Nanobody substitutions against Helicobacter pylori tetrahydrofolate dehydrogenase/cyclohydrolase

An aspartate on one strand of the target, ringed by polar groups from the starting nanobody's CDR2, was the most distinctive residue of the site. The target was the NAD(P)-binding domain protein of Helicobacter pylori tetrahydrofolate dehydrogenase/cyclohydrolase. All structures and binding effects here were computed, and none was measured.

Target sequence: MNNLNPEIVEFLHKNNKKMIIEKASNKELELLKDANFKQNIRASLDHDAIAHILKRHGVNSVNVKNGEIPVTNEDIANYRYIINNADAIIRTLDKYDKEAITAFKQINGYAVVVEQAINKKNELALKTMYKNNGSYKNNEVYKAFSSTSLDADAKVRHRLSSYSGAEKNNT

Starting nanobody: QVQLQESGGGLVQPGGSLRLSCAASGDISIFILLGWYRQSPGKQRELVATISKKGRTRHVYSVKGRFTISRENAKNAWYLQMNSLKPEDTGVYYCHALRYFGRASWGQGTQVTVSS

Predicted starting complex, target first:
């Protein structure tokens, strides 16, 4: 159980602070097995991530104006819960073409999408969070980095059991 | 805002080759992932291949070793070289570009027909 709540999220944001939340889960460690990190890697949340998320996906953001459901401080405070109860978690690439993992949690008519990446301090840092209308299986990141949405029969291998998200010139 | 246009589709015999091109109206460096999708008759649109900003490629199992995605940043273009074509490769091929914030751009599609 972690101590993260909306008031702490606001405190970190306003005071330019960082918090170490908890150890990475066994599932997160397995997904990152071939990445360069120490085994005791911990999840972290910093003010830059909060600011980025609220600017891009918060109530006044362009993405919400264009139809996204807003992300709130309460949502951010629950990001570890969302990841640990996700319907899918896969290996992805961030905006700098660096290794990331992305969790998808279906909540009725929308899915919460949470991206984390390893930083230089050996932390699994929250990078972004947003809400995707409809099924998470229709999410463009999910489709691009997962093979399950592509398998009409036995021709497409499921990548989630073999370091999914790691780039190879095979499929 | 960025417009995508496919070219290079057509009719080809089994075992033949085609090269698809996607031309973008703007700077493709804004995209984290470029790709090709296809839609066979009666099926949902499916991913075929992707290429990242730094050139990391992924191909679905059914086309591995036969198809190759590539990109040319200077021309704002990317390509799908399709070799050893099979009837099951028949479909409409769409180029696709993904921004970090989940926005995707799609082309209008080009028909590929593999038939003897």
């Amino acid at each position: 159980m972690n101590n993260l709540n909306p008031e702490i999220v606001e405190f970190l944001h306003k005071n330019n602070k960082k918090m170490i939340i908890e150890k990475a889960s066994n599932k997160e460690l397995e997904l990152l097995k071939d990445a360069n990190f120490k085994q005791n890697i911990r999840a972290s949340l910093d003010h830059d991530a909060i600011a980025h998320i609220l600017k891009r996906h918060g109530v006044n953001s362009v993405n919400v104006k264009n139809g996204e459901i807003p992300v709130t401080n309460e949502d951010i405070a629950n990001y570890r819960y969302i990841i640990n109860n996700a319907d899918a978690i896969i290996r992805t690439l961030d905006k700098y073409d660096k290794e990331a993992i992305t969790a998808f949690k279906q909540i009725n008519g929308y899915a919460v999408v949470v991206e984390q990446a390893i930083n230089k301090k050996n932390e699994l840092a929250l990078k972004t969070m947003y809400k995707n209308n409809g099924s998470y299986k229709n999410n463009e990141v999910y489709k691009a980095f997962s093979s399950t949405s592509l398998d009409a029969d036995a021709k497409v291998r499921h990548r989630l059991s073999s370091y999914s998200g790691a780039e190879k010139n095979n499929t | 805002q960025v417009q995508l246009q496919e070219s290079g589709g057509g009719l080809v015999q089994p075992g033949g080759s085609l090269r698809l091109s996607c031309a973008a109206s703007g700077d493709i460096s804004i995209f984290i992932l470029l790709g090709w999708y296809r839609q066979s008759p009666g099926k949902q649109r499916e991913l075929v291949a992707t290429i990242s900003k730094k050139g990391r490629t992924r191909h679905v199992y059914s086309v591995k070793g036969r198809f190759t995605i590539s990109r040319e940043n200077a021309k704002n273009a990317w390509y799908l070289q399709m070799n050893s074509l099979k009837p099951e490769d028949t479909g409409v091929y769409y180029c696709h570009a993904l921004r970090y914030f989940g926005r995707a751009s799609w082309g209008q599609g080009t028909q590929v027909t593999v038939s003897s």

Numbering is sequential along each chain. That aspartate, Asp97, hydrogen-bonded to binder Ser52, Lys54 and Arg56. Nearby, binder Leu33 and Leu98 lay against a target helix bearing Glu140, Val141 and Phe145. Each candidate was made from, and compared with, the best design so far, called the template. All substitutions were in the binder.

Candidate 1. Under threonine 57 to tyrosine, in CDR2, predicted affinity went up. The threonine had no steady partner, whereas the longer tyrosine lay against target Asp153 and hydrogen-bonded to target Asn170. The pose also shifted, bringing framework Val60 and Tyr61 to target Ser149, so the gain may not have come from the ring's own contacts. This became the template.

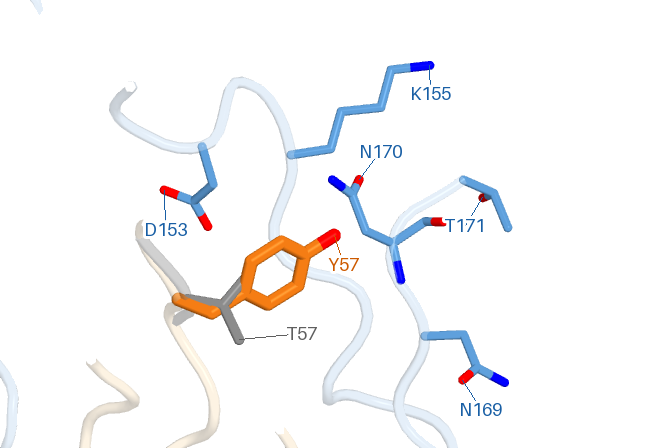
Threonine 57 to tyrosine near target Asp153 and Asn170, with the old binder laid onto the new pose, the old side chain gray, the new one orange and target residues blue. Only one of the repeated predictions is pictured each time, with dashes for its possible hydrogen bonds; some don't hold up in repeat predictions, and the text doesn't count them.

Candidate 2. The model suggested that arginine 56 to glutamate, in CDR2, left affinity far lower than before. The arginine had formed a salt bridge with target Glu99, and the variant could not be placed reliably. Reversing the charge probably turned attraction into repulsion. The template stayed.

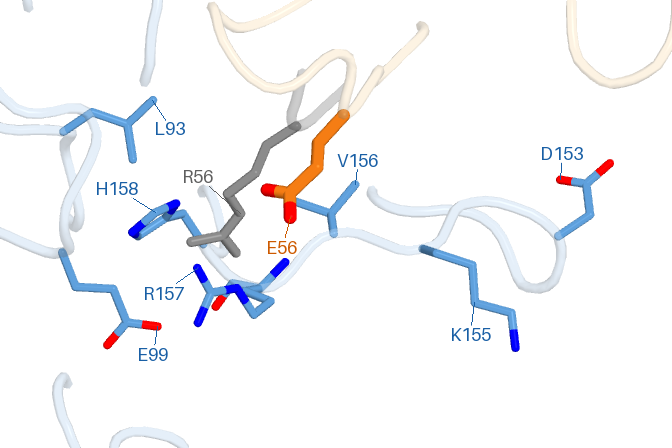
Arginine 56 to glutamate, with target Leu93, Glu99 and Lys155.

Candidate 3. Upon serine 52 to glutamate, in CDR2, the complex was predicted to form less readily. The serine's hydrogen bond to target Asp97 gave way to contact with target Leu93. As the pose moved, binder Lys53 and Lys54 lost hydrogen bonds too. A longer, acidic side chain seemed ill suited to a place beside an aspartate, and it was dropped.

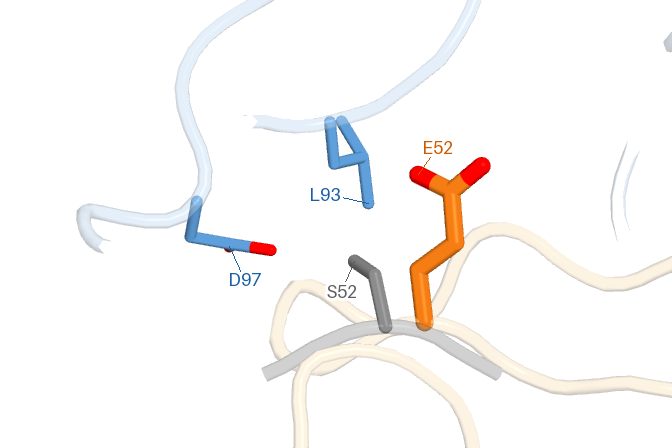
Serine 52 to glutamate, with target Leu93 and Asp97.

Candidate 4. Against the target, the leucine 98 to tryptophan variant was predicted to perform far worse than the template. This CDR3 leucine had rested on target Glu140 and Val141. No trustworthy complex emerged with tryptophan, whose broad ring may have fitted the helix poorly. Leucine was retained.

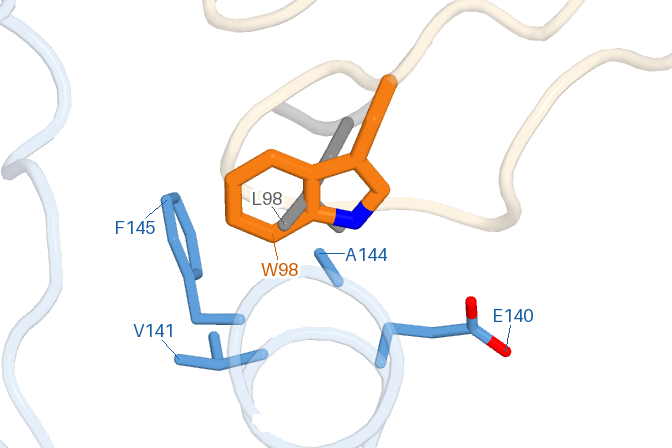
Leucine 98 to tryptophan, with target Glu140, Val141 and Phe145.

Candidate 5. Under lysine 54 to glutamine and glycine 55 to glutamine, both in CDR2, computed affinity fell steeply. The lysine had lain against target Asp97 and bonded to it through its backbone, while the glycine only grazed Asp97 and target Val156. The variant's placement was uncertain. Lost positive charge or a distorted turn could have been responsible, and neither substitution was kept.

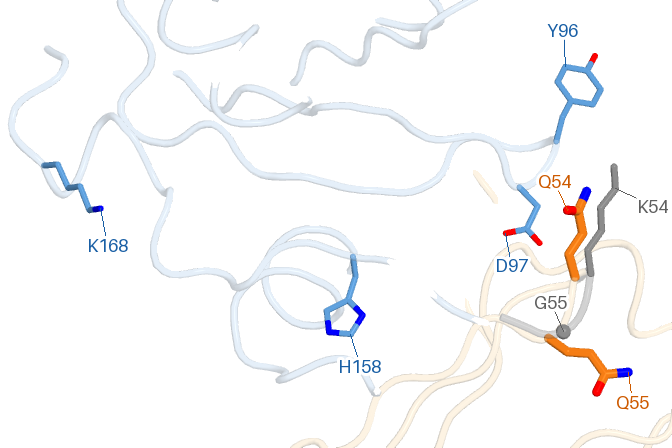
Lysine 54 and glycine 55, each to glutamine, with target Tyr96 and Asp97.

Candidate 6. The model suggested that leucine 98 to methionine left affinity far lower than before. With the leucine gone from target Glu140 and Val141, there was again no dependable pose. Methionine is hydrophobic and close to leucine in size, so the branched shape may have mattered more than bulk alone. The template was unchanged.

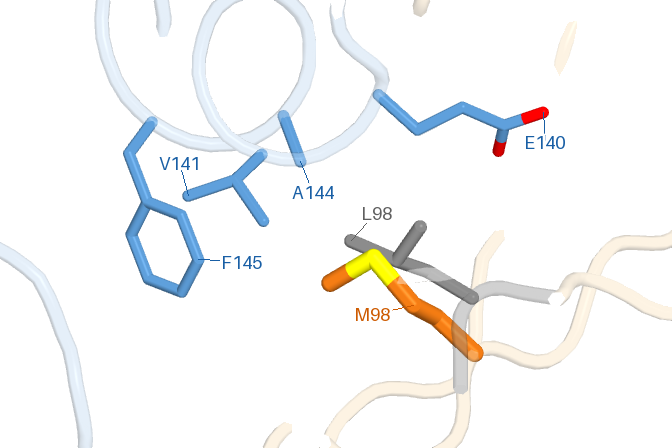
Leucine 98 to methionine, with target Glu140, Val141 and Phe145.

Candidate 7. Upon leucine 33 to phenylalanine in CDR1 and arginine 58 to aspartate in CDR2, the modelled complex formed far less readily. The leucine had touched target Phe145, and the arginine target Leu150 and Ala152. The variant found no convincing position. Crowding by the ring and loss of the long arginine were both plausible causes, and the pair was discarded.

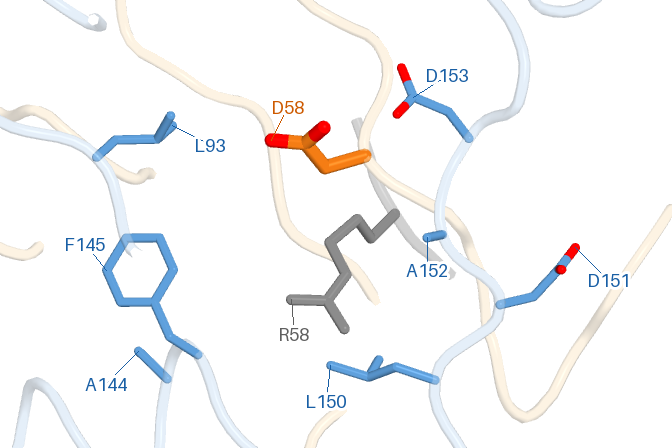
Arginine 58 to aspartate, laid onto the earlier design's pose, with target Phe145, Leu150 and Ala152.

Candidate 8. Against the target, the tyrosine 100 to glutamate variant was predicted to outperform the template. This CDR3 tyrosine had contacted target Asp94 and Lys95 and hydrogen-bonded to target Glu115. Glutamate instead formed a salt bridge with Lys95, suggesting that charge pairing was worth more here than the ring. In the shifted pose, binder Ile32 moved from target Phe145 to Leu93 and Asp94, and the framework left target Ser149. The substitution was carried forward.

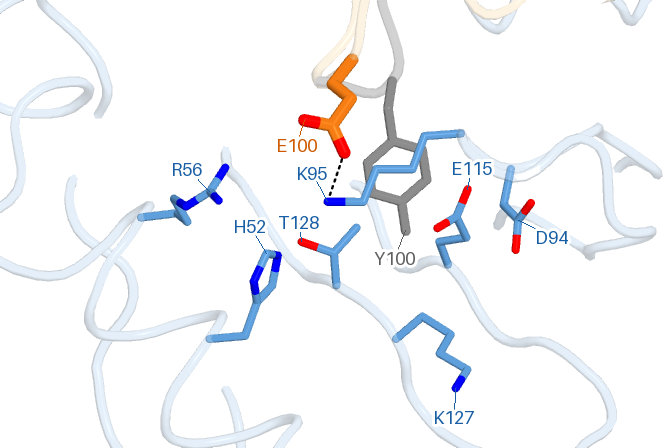
Tyrosine 100 to glutamate, with target Asp94, Lys95 and Glu115.

Candidate 9. Under histidine 96 to tyrosine, at the base of CDR3, predicted affinity rose. The histidine had hydrogen-bonded to target Glu140, whereas the tyrosine only brushed Glu140 and target Ala144. Binder Trp106 also lost its bond to Glu140, although binder Tyr61 regained a backbone bond with target Ser149. The local contacts did not explain the gain. This became the template.

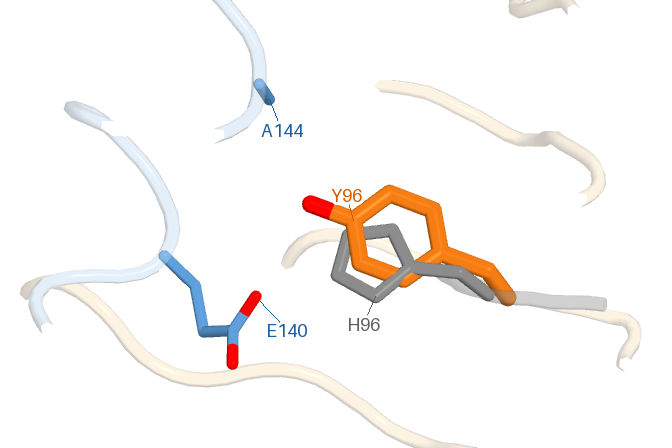
Histidine 96 to tyrosine, with target Glu140 and Ala144.

Candidate 10. The model suggested that tyrosine 57 to aspartate left affinity about where it was. By now the tyrosine merely skimmed target Ala152 and Asp153, and aspartate had no lasting partner, so there was apparently little to lose. Tyrosine stayed.

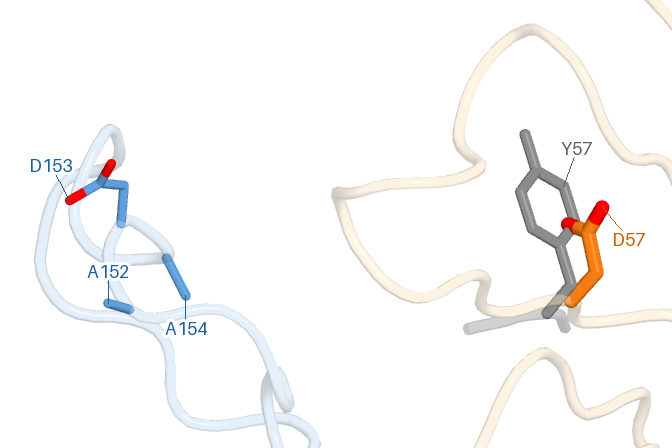
Tyrosine 57 to aspartate, with target Ala152 and Asp153.

Candidate 11. Upon alanine 104 to lysine, in CDR3, the complex was predicted to form far less readily. The alanine had sat against target Glu140. Although lysine offered the opposite charge to that glutamate, no reliable pose resulted, perhaps because the long side chain lacked room. Alanine was kept.

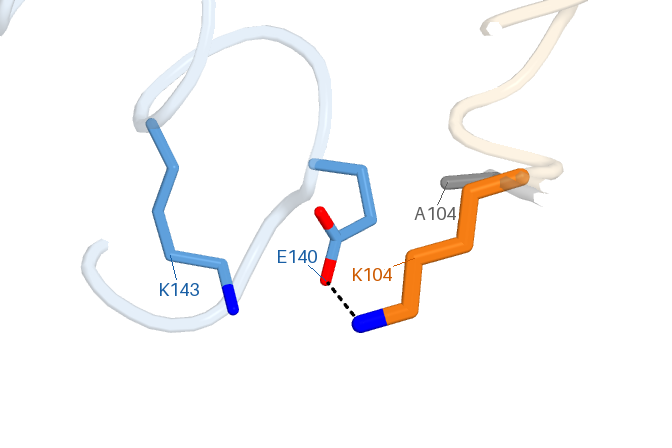
Alanine 104 to lysine, with target Glu140 and Lys143.

Candidate 12. Against the target, the variant with arginine 56 to asparagine and, in CDR3, glycine 102 to asparagine was predicted to perform far worse than the template. Asn56 gave up the arginine's salt bridges with target Asp97 and Glu99 and scarcely reached target Lys155. Asn102 replaced the glycine's backbone bonds to target Tyr130 and Glu140 with hydrogen bonds to target Asn132 and the Glu140 backbone. The pose moved, and binder Ser52 lost Asp97. Candidate 2 made the arginine a likely cause, but the effects could not be separated. Both were dropped.

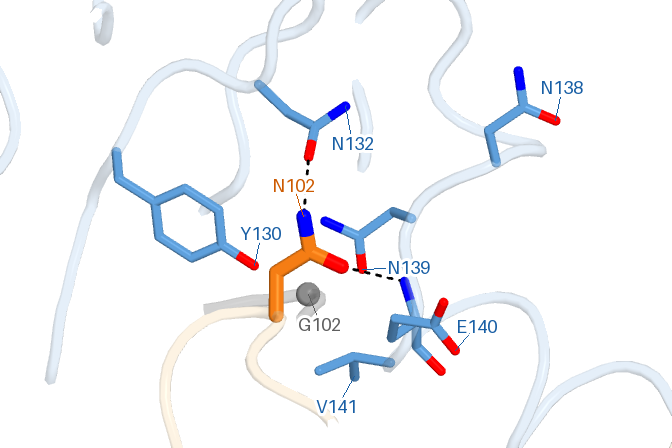
Glycine 102 to asparagine, with target Tyr130, Asn132 and Glu140.

Candidate 13. Under arginine 99 to glycine and phenylalanine 101 to glutamate, both in CDR3, computed affinity went up. The arginine had hardly met target Val141, and glycine made no steady contact. The phenylalanine had lain on target His57 and Tyr130. Glutamate kept those neighbours, hydrogen-bonded to target His52, His57 and Thr128, and formed a salt bridge with target Arg56. Meanwhile binder Tyr96 gained a bond to target Glu140, binder Gly102 lost its backbone bonds, and binder Arg103 came close to the like-charged target Arg56. An acid plausibly suited this polar, basic patch, though neither substitution was tested alone. Both entered the template.

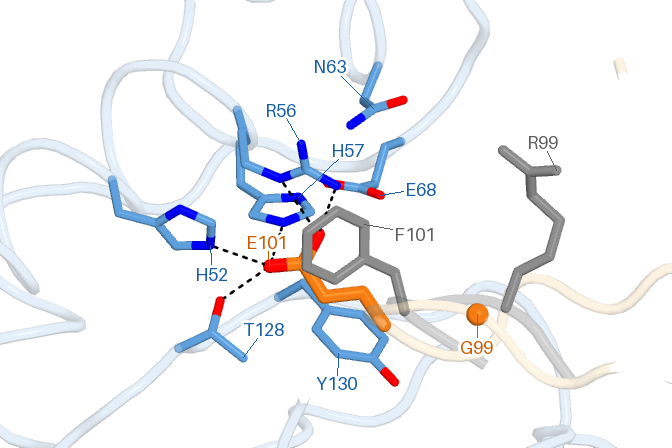
Phenylalanine 101 to glutamate and arginine 99 to glycine, with target His52, Arg56, His57 and Thr128.

Candidate 14. The model suggested that tyrosine 57 to threonine left affinity essentially unchanged. Neither residue held a steady contact, so the tyrosine's early advantage seemed to have depended on the earlier pose. The template stayed.

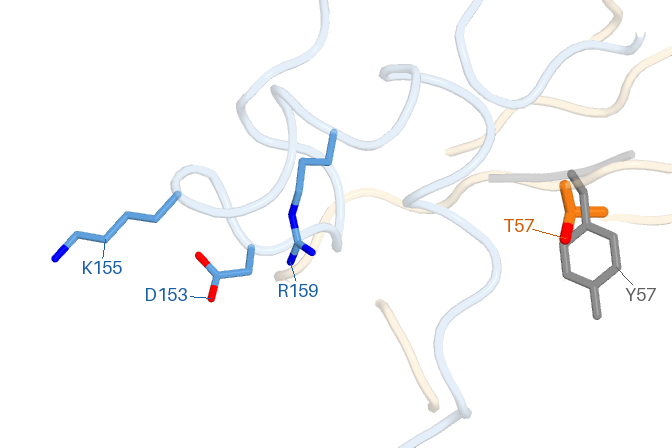
Tyrosine 57 to threonine, with target Asp153 and Lys155.

Candidate 15. Upon tyrosine 96 to histidine, the modelled complex formed about as readily. Both side chains hydrogen-bonded to target Glu140, which probably made them interchangeable in this template. Binder Trp106 regained its bond to Glu140, while binder Arg58 left target Tyr163. Tyrosine was retained.

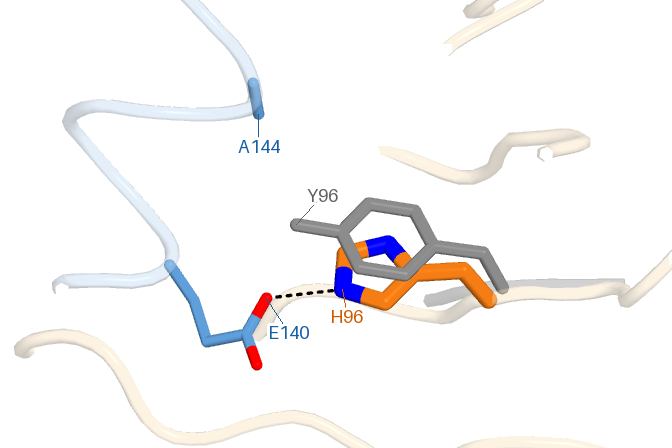
Tyrosine 96 to histidine, with target Glu140 and Ala144.

The best design was candidate 13, carrying Tyr57, Tyr96, Gly99, Glu100 and Glu101. It was predicted to bind far better than the starting nanobody, with a confidently modelled interface.

Final nanobody: QVQLQESGGGLVQPGGSLRLSCAASGDISIFILLGWYRQSPGKQRELVATISKKGRYRHVYSVKGRFTISRENAKNAWYLQMNSLKPEDTGVYYCYALGEEGRASWGQGTQVTVSS

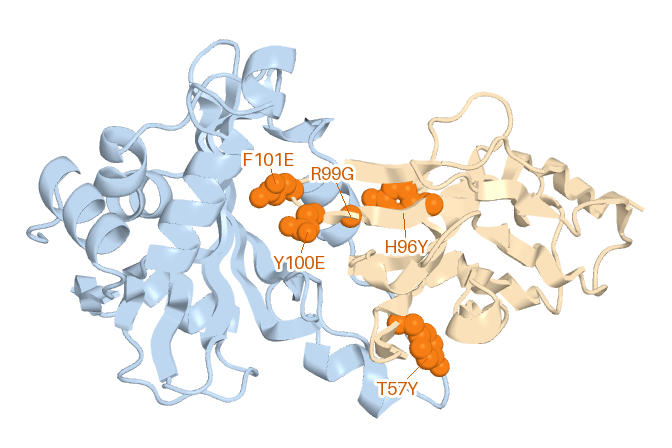
The whole final complex, with the target pale blue, the binder pale orange and side chains that differ from the start as orange spheres.

The predictions favored a binder matched to the charges on each side of the site. In CDR2, that meant a small hydrogen-bonding serine at 52 and arginine at 56, facing target Asp97 and Glu99. In CDR3, it meant glutamate at 100 for target Lys95 and, tested only alongside Gly99, glutamate at 101 for target His52, Arg56 and His57. Against the target's Glu140 to Phe145 helix, they favored leucine at 98, a small residue at 104, and tyrosine or histidine at 96. Binder position 57 became tolerant in later templates.

The predictions argued against acids at binder positions 52 and 56, tryptophan or methionine at 98, and lysine at 104. Binder Leu33, Lys54, Gly55, Arg58 and Gly102 looked safest left alone, although each was changed only as part of a pair.